Student: The target is adenosylcobinamide kinase from Bacteria, and the binder is a small designed protein.
Target sequence: MSRIILVTGGARSGKSSFAESIYKNEKDVVYIATSRITDDEMRDRINIHRINRPLIWRTFEGTYNLFEAVKESKNYLIDCITILASNIMFDMSKDEEKISIELQREIEDKVFNEINMVIEKVKELDGNLIMVTNEVGDSIVPENHVARVYRDIIGRVNQRVAAVCNEVYIVTCGIPLRLK
Starting binder: GPPALTREITVNGKLARITLYERDGRLSAKLEDLNKDPAAALTKAEKRKVKARSVLMQADYASSKR

The two are predicted to dock like this:
């Protein structure tokens, strides 16, 4: 039976380290990296992640058609849904300062469908998938419309992904708590 | 009030600054082109990358608060 796991948490919570630790001692892992190089700091973050994960794991980098990363390997890790959503939102909204409700729905569906196609293909292989995302905070509200839309899309995508997962963890202070 | 978070980033060799301000449960961002030469100013596409990065910064900042 496939393990389909969502790991959430705040920035610097230890969520990526926890997600990676589930595959401790696994050699047959495909790391699906969703980050894009948008600036030098993002490039440095991507390079640090490459250096810090086990050398034996394979890496697939992308935004679209992520299901193509799923081949004969049994174990997959997506890091992260939050970056994927940002990439797709800015691709689809371009320079618009106001994102219509219909476009927000289209962006949300596109993000979820990319993730769901990976989930479905991993299940077909009787494999395992771990997905990393960020918690969406309610206590601080962005004044900018696009920033609020991003927060709302992430919140809804996280709910939809969690609904199709077997296991959901929240990581805080480096400590995982199982929610599902 | 004082900045909550400031980051300088480089896009295609051009410098930008993103500053986050928090006030009364609201988060705002100021985006600055730090290039002095008009010919070296951020293009429209480069400004979009700075904006995308600022949205990520805002989400990360908000997720670290309770």
Every verdict on binding here is read from a computed estimate of the interface, and the structures are modelled too, so nothing is measured. What happens in the mutant with Thr10 to Lys, on the binder's first strand?

Tutor: Predicted affinity is lower, so the starting binder remains the best design so far. Thr10 pairs backbone to backbone with the target's Asp40 and rests against it. With Lys10 the model finds no placement it trusts, so there are no new contacts to read. Lys and Asp carry opposite charges, so the contacts don't explain this result.

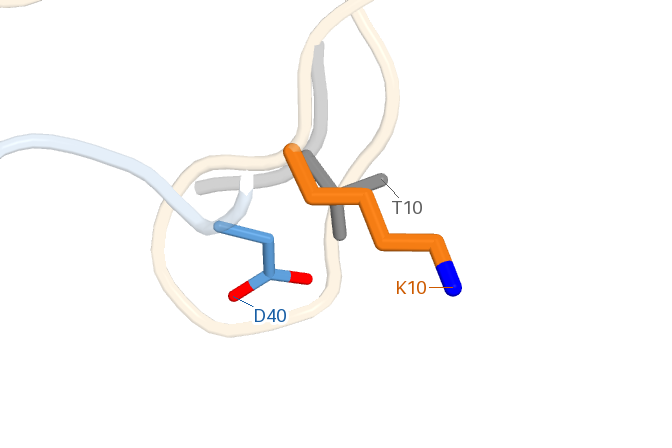
Thr10 to Lys beside the target's Asp40, with the old side chain gray, the new one orange and the target blue, the mutant laid onto the earlier design's pose. In every panel, a dashed line is a polar contact in that particular model; the discussion ignores those that don't recur across predictions.

Student: Take Lys51 to Leu, on the binder's first helix.

Tutor: This substitution gives higher predicted affinity and is carried forward. Lys51 lies against the target's Val146, whereas Leu51 lies against the target's Phe90. The binder's Arg48 also moves onto Phe90 and hydrogen-bonds to the target's Ser93, giving up its salt bridge with the target's Asp95. A likely reason is that a nonpolar side chain suits aromatic Phe90 better than a charged one.

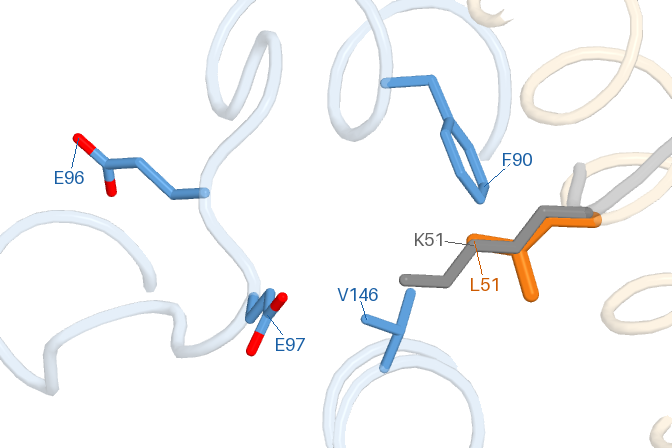
Lys51 to Leu, with the target's Phe90, Glu96, Glu97 and Val146.

Student: Now four substitutions together: Glu22 to Phe on strand 2, Arg48 to Glu and Asp60 to Glu on the helix, and Arg66 to Tyr at the tail.

Tutor: Predicted affinity is much lower, and the best design so far is unchanged. Before, Glu22 sits against the target's Ile140, and Asp60 touches the target's Ala11 and hydrogen-bonds to its Asn134. Arg66 only grazes the target's Thr172. Arg48's side chain hydrogen-bonds to Ser93 and to the backbone of Phe90 and Lys94, all on the target. No trustworthy pose replaces these contacts. Reversing the charge at 48, close to the target's Lys94, may hurt, but this mutant can't single it out.

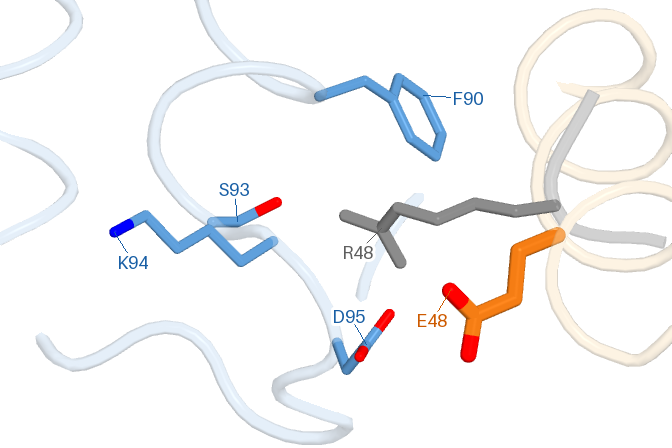
Arg48 to Glu near the target's Phe90, Ser93, Lys94 and Asp95, the mutant laid onto the earlier design's pose.

Student: What about Ile9 to Lys, Val11 to Tyr, Glu22 to Leu and Gln58 to Tyr, made together on two strands and the helix?

Tutor: Much lower predicted affinity again, and none of the four is kept. Ile9 rests on the target's Asp39, and Val11 makes only light contact with Thr38 and Asp39. Glu22 covers the target's Ile140, while Gln58 lightly meets its Pro142 and Ala147. The model gives the mutant no reliable pose, so the contacts explain neither the drop nor which substitution drives it.

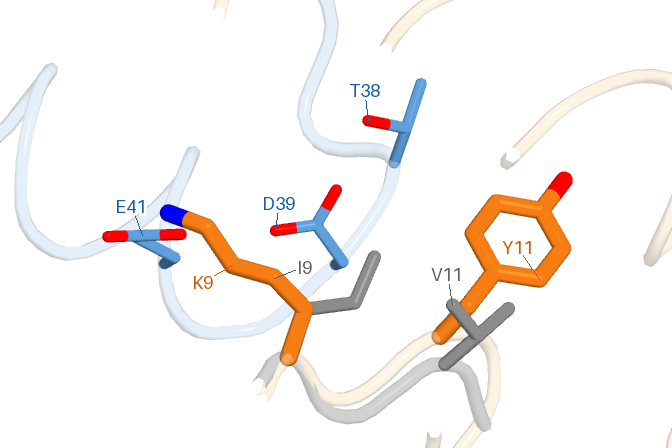
Ile9 to Lys and Val11 to Tyr near the target's Thr38, Asp39 and Glu41, the mutant laid onto the earlier design's pose.

Student: And Arg48 to Tyr by itself?

Tutor: That one substitution makes predicted affinity much lower, so Arg48 stays. Its hydrogen bonds to the target's Ser93 and to the backbone of Phe90 and Lys94 have no dependable replacement in the model. Tyr is uncharged and has a single hydroxyl, so it probably can't stand in for Arg's several polar contacts.

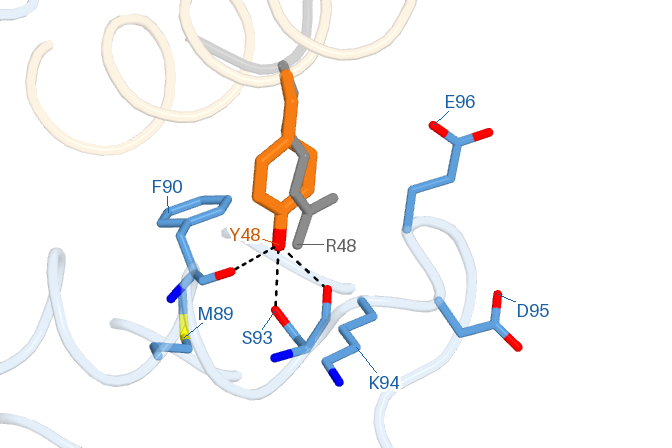
Arg48 to Tyr, with the target's Met89, Phe90, Ser93, Lys94, Asp95 and Glu96.

Student: Next, Leu27 to His on strand 3, with Arg53 to Tyr, Leu56 to Glu and Ser63 to Thr on the helix.

Tutor: The best design so far survives, because predicted affinity is much lower. Leu27 covers the target's Ile140 while its backbone pairs with Val141 and Glu143. Arg53 forms salt bridges with the target's Asp39 and Glu41, Leu56 sits on Ile83 and Tyr150, and Ser63 hydrogen-bonds to the backbone of Ala11. The mutant has no dependable pose. Losing Arg53's positive charge beside two acids could contribute, though the four changes can't be separated.

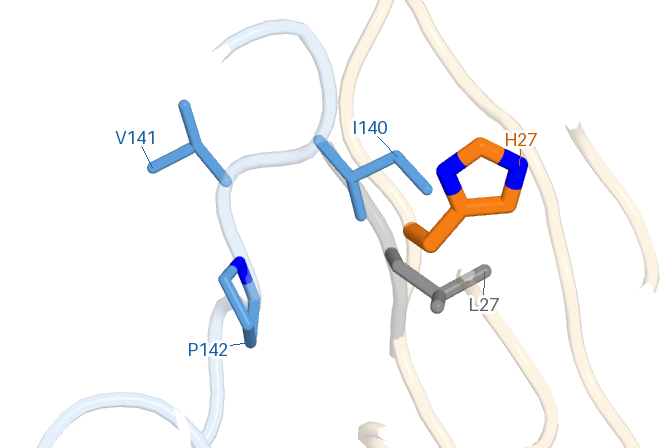
Leu27 to His, with the target's Ile140, Val141 and Pro142.

Student: Suppose only Leu56 changes, to Phe.

Tutor: Predicted affinity is lower, and Leu56 is retained. Leu56 touches the target's Ile83 and Tyr150; Phe56 keeps Ile83 but trades Tyr150 for Arg45. Phe is bulkier, so it may fit this spot less well.

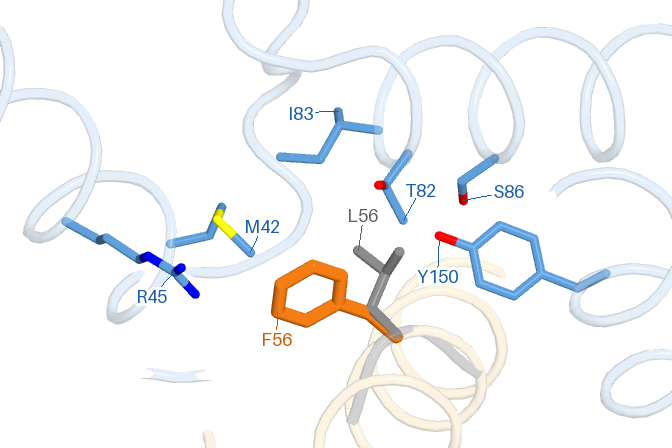
Leu56 to Phe, with the target's Met42, Arg45, Thr82, Ile83, Ser86 and Tyr150.

Student: And Leu56 to Lys?

Tutor: Here the fall in predicted affinity is large, and Leu56 stays once more. Lys56 still reaches the target's Ile83 but not Tyr150, and the whole binder shifts on the surface. A charged side chain is probably a poor partner for nonpolar Ile83.

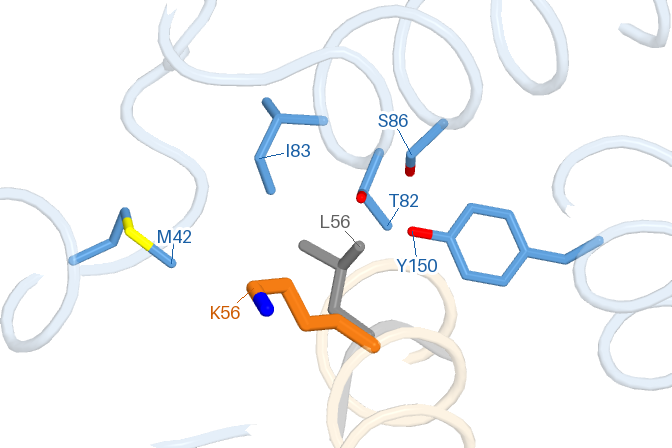
Leu56 to Lys, with the target's Met42, Thr82, Ile83, Ser86 and Tyr150.

Student: Consider Ile9 to Leu on the first strand, plus Lys44 to Val, Leu51 to Tyr and Ala59 to Lys on the helix.

Tutor: Predicted affinity is much lower, and nothing is carried forward. In the best design so far, Ile9 meets the target's Asp39, Lys44 forms a salt bridge with Asp95, Leu51 covers Phe90 and Ala59 sits on Tyr150. The model places none of the replacements with confidence. Val44 can't form a salt bridge, which may be part of the loss, but no single change can be blamed.

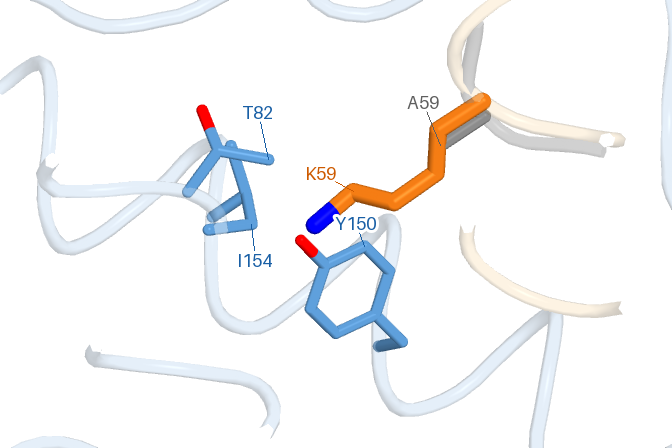
Ala59 to Lys near the target's Thr82, Tyr150 and Ile154, the mutant laid onto the earlier design's pose.

Student: What does Gln58 to Gly do, in the middle of the helix?

Tutor: It leaves predicted affinity much lower, so Gln58 remains. Gln58 only brushes the target's Pro142 and Ala147, and Gly58 has no lasting contact. Yet the binder shifts: Ile9 leaves the target's Asp39, Lys44 loses Asp95, and Arg26 comes near the target's Arg148, a like charge. Arg48 gains contacts with Asp95 and the backbone of Glu96. The loss of Lys44's salt bridge may outweigh those gains.

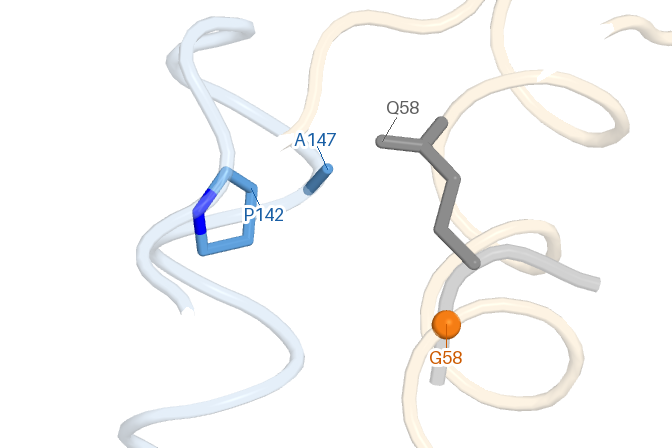
Gln58 to Gly, with the target's Pro142 and Ala147.

Student: Another set: Val11 to Ala, Leu27 to Tyr, Ala52 to Val and Ser63 to Ala.

Tutor: Much lower predicted affinity, and the best design so far stands. Val11 lightly touches the target's Thr38 and Asp39, Leu27 covers Ile140, Ala52 meets Phe90, and Ser63 hydrogen-bonds to the backbone of Ala11. No reliable pose shows what follows. Ala63 lacks the hydroxyl for that hydrogen bond, a possible factor among four.

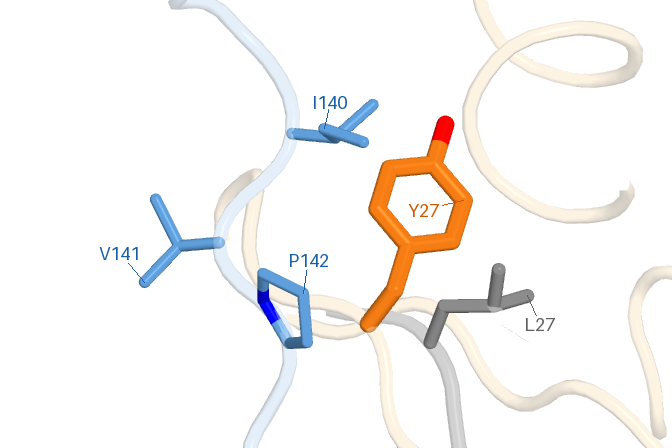
Leu27 to Tyr, with the target's Ile140, Val141 and Pro142.

Student: How about Leu51 to Tyr, Gln58 to Trp, Ala62 to Leu and Ser63 to Val, all on the helix?

Tutor: Predicted affinity is lower, and all four are dropped. Tyr51 leaves the target's Phe90 for Asn144, while Trp58 settles on Ile140. Leu62 and Val63 hold no steady contact, so Ser63's hydrogen bond to the backbone of Ala11 goes. The binder also shifts, and Thr10 loses its backbone pairing with the target's Asp40. Lys44 finds a salt bridge with the target's Glu97, which evidently doesn't compensate. Val63's nonpolar side chain can't hydrogen-bond, one plausible cost among several.

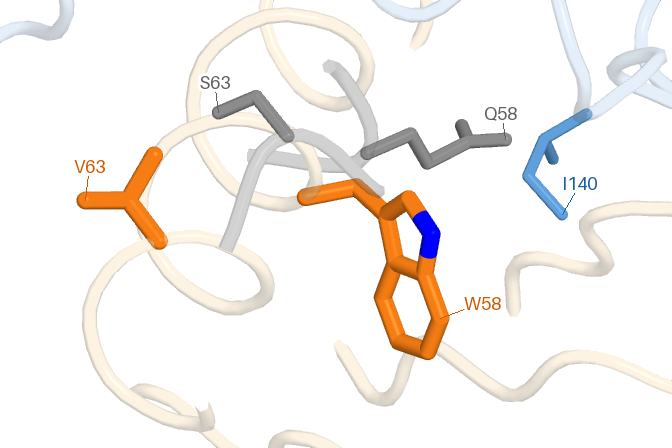
Ser63 to Val and Gln58 to Trp near the target's Ile140, the old binder laid onto the new pose.

Student: Try Ala52 to Gln, on the helix.

Tutor: Predicted affinity is higher, and Gln52 joins Leu51 in the best design so far. Ala52 rests on the target's Phe90; Gln52 keeps that contact and adds hydrogen bonds to Ser86 and Asn87. Its polar end probably suits those two polar residues.

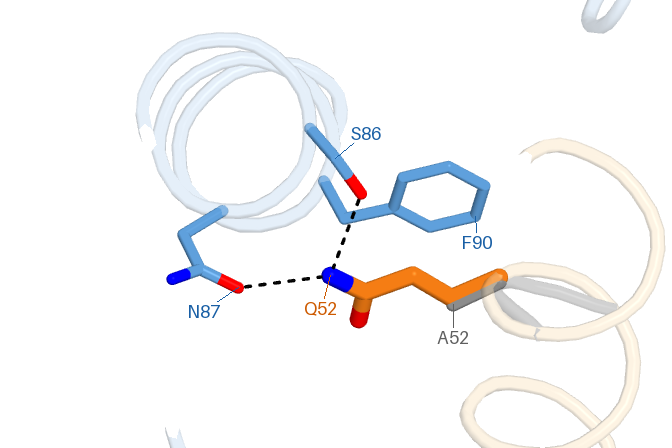
Ala52 to Gln, with the target's Ser86, Asn87 and Phe90.

Student: Then Thr10 to Lys returns, along with Ser28 to Val on strand 3 and Ala59 to Leu and Asp60 to Glu on the helix.

Tutor: Together they give higher predicted affinity, and all four are carried forward. Lys10 keeps the backbone bonds to the target's Asp40, though Thr10's side-chain hydrogen bond is gone. Val28 rests more firmly on the target's Glu143, and Leu59 stays on Tyr150. Glu60 swaps a hydrogen bond with the target's Asn134 for a salt bridge with Arg45, a sensible match of charges. Some contacts are lost, including Leu56's with Tyr150. Credit belongs to the set, as Lys10 alone does worse in the starting binder.

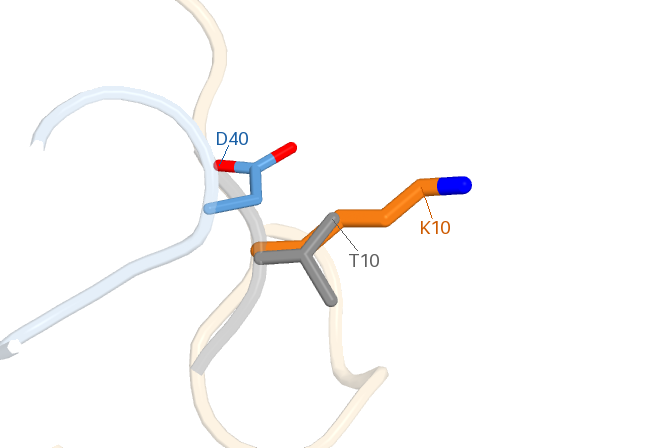
Thr10 to Lys beside the target's Asp40.

Student: With those in place, what about Gln58 to Arg?

Tutor: Lower predicted affinity, so Gln58 stays. Arg58 actually makes firmer contact with the target's Ala147 than Gln58 does. Placing a charge against a small nonpolar residue may cost more than the contact returns.

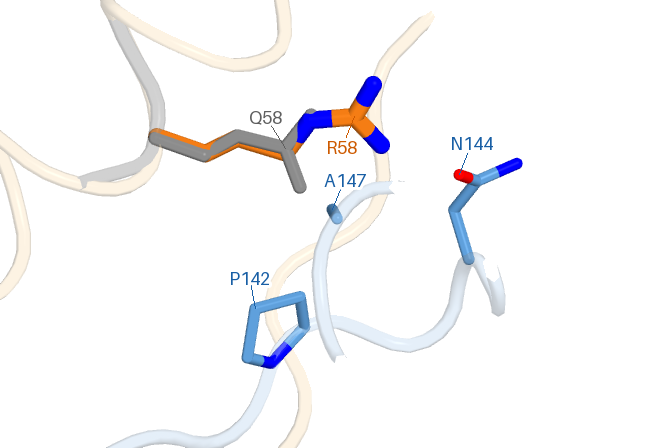
Gln58 to Arg, with the target's Pro142, Asn144 and Ala147.

Student: And Gln52 to Tyr, Val55 to Met and Leu56 to Arg on the helix, with Arg66 to His at the tail?

Tutor: Predicted affinity is lower, and the best design so far is unchanged, even though new contacts appear. Tyr52 spreads over the target's Met89, Phe90 and Val146 and hydrogen-bonds to Ser93, but Gln52's bonds to Ser86 and Asn87 vanish. Met55 still covers Ala147 and Tyr150, and Arg56 reaches Ser86 and Tyr150 but leaves Ile83. Elsewhere, Arg53 loses its salt bridge with the target's Asp39. That lost charge pairing may matter, but the substitutions can't be told apart.

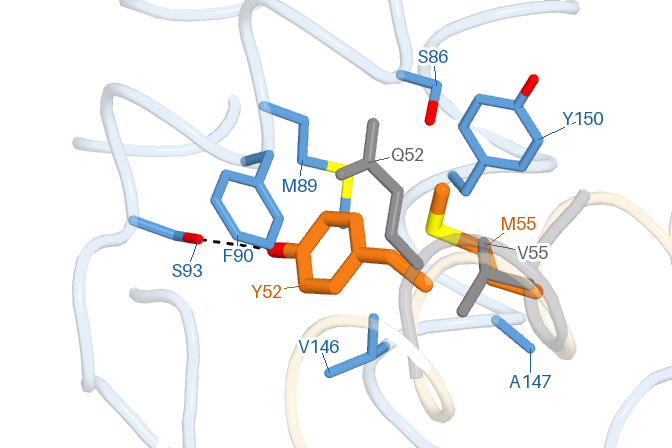
Val55 to Met and Gln52 to Tyr, with the target's Ser86, Met89, Phe90, Ser93, Val146, Ala147 and Tyr150.

Student: What if Leu27 becomes Val, on strand 3?

Tutor: Predicted affinity is lower, and Leu27 is kept. Val27 holds the target's Ile140, adds Pro142 and preserves the backbone pairing with Val141 and Glu143. The contacts alone don't account for the drop; Val's smaller size may fill the site less well.

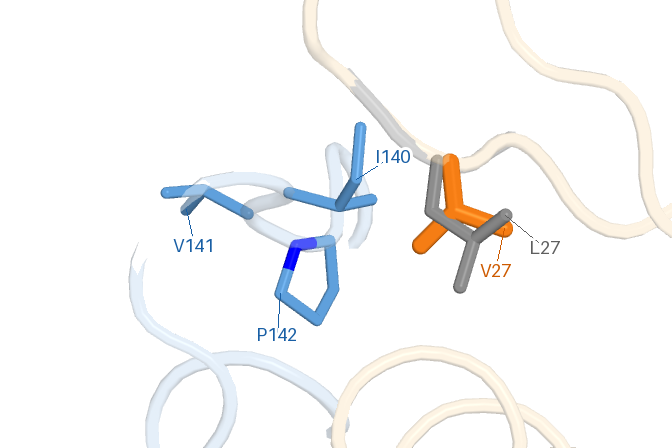
Leu27 to Val, with the target's Ile140, Val141 and Pro142.

Student: Which design is the overall best?

Tutor: It is the mutant that brings in Lys10, Val28, Leu59 and Glu60 on top of Leu51 and Gln52. Its predicted affinity is far higher than the starting binder's.
Best binder: GPPALTREIKVNGKLARITLYERDGRLVAKLEDLNKDPAAALTKAEKRKVLQRSVLMQLEYASSKR

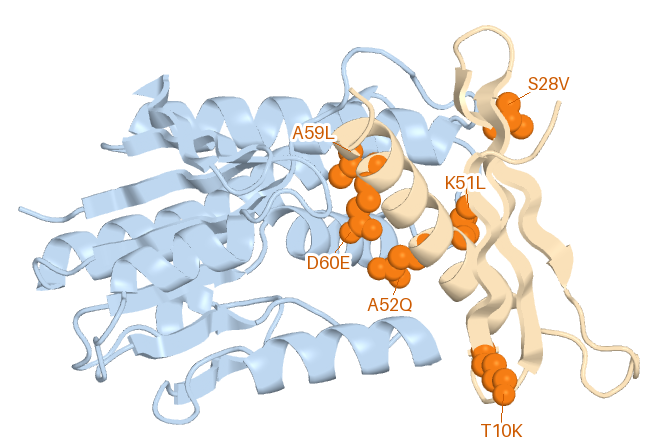
The whole complex, target pale blue and binder pale orange, with the side chains that differ from the start as orange spheres.

Student: So what does this target want from a binder?

Tutor: The predictions favor a helix whose side chains match a mixed surface. At 48 they favor Arg, which hydrogen-bonds around the target's Phe90, Ser93 and Lys94; Tyr alone is much worse. At 51 they favor nonpolar Leu over Lys against Phe90, and at 52 Gln, which adds polar contacts with Ser86 and Asn87. Position 56 wants Leu near Ile83, rather than bulkier Phe or charged Lys. At 58, Gln beats both Gly and Arg, despite its light touch.

On the strands, Leu27 over Ile140 does better than Val. Lys10, Val28, Leu59 and Glu60 are favored as a group, with their separate shares unknown. Lys44 and Arg53 opposite the target's acids, and Ser63 at Ala11's backbone, look worth keeping, but they are replaced only in groups, so that advice is tentative. What the predictions advise against is charge facing Ile83, loss of Arg48, and trusting extra contacts alone to mean tighter predicted binding.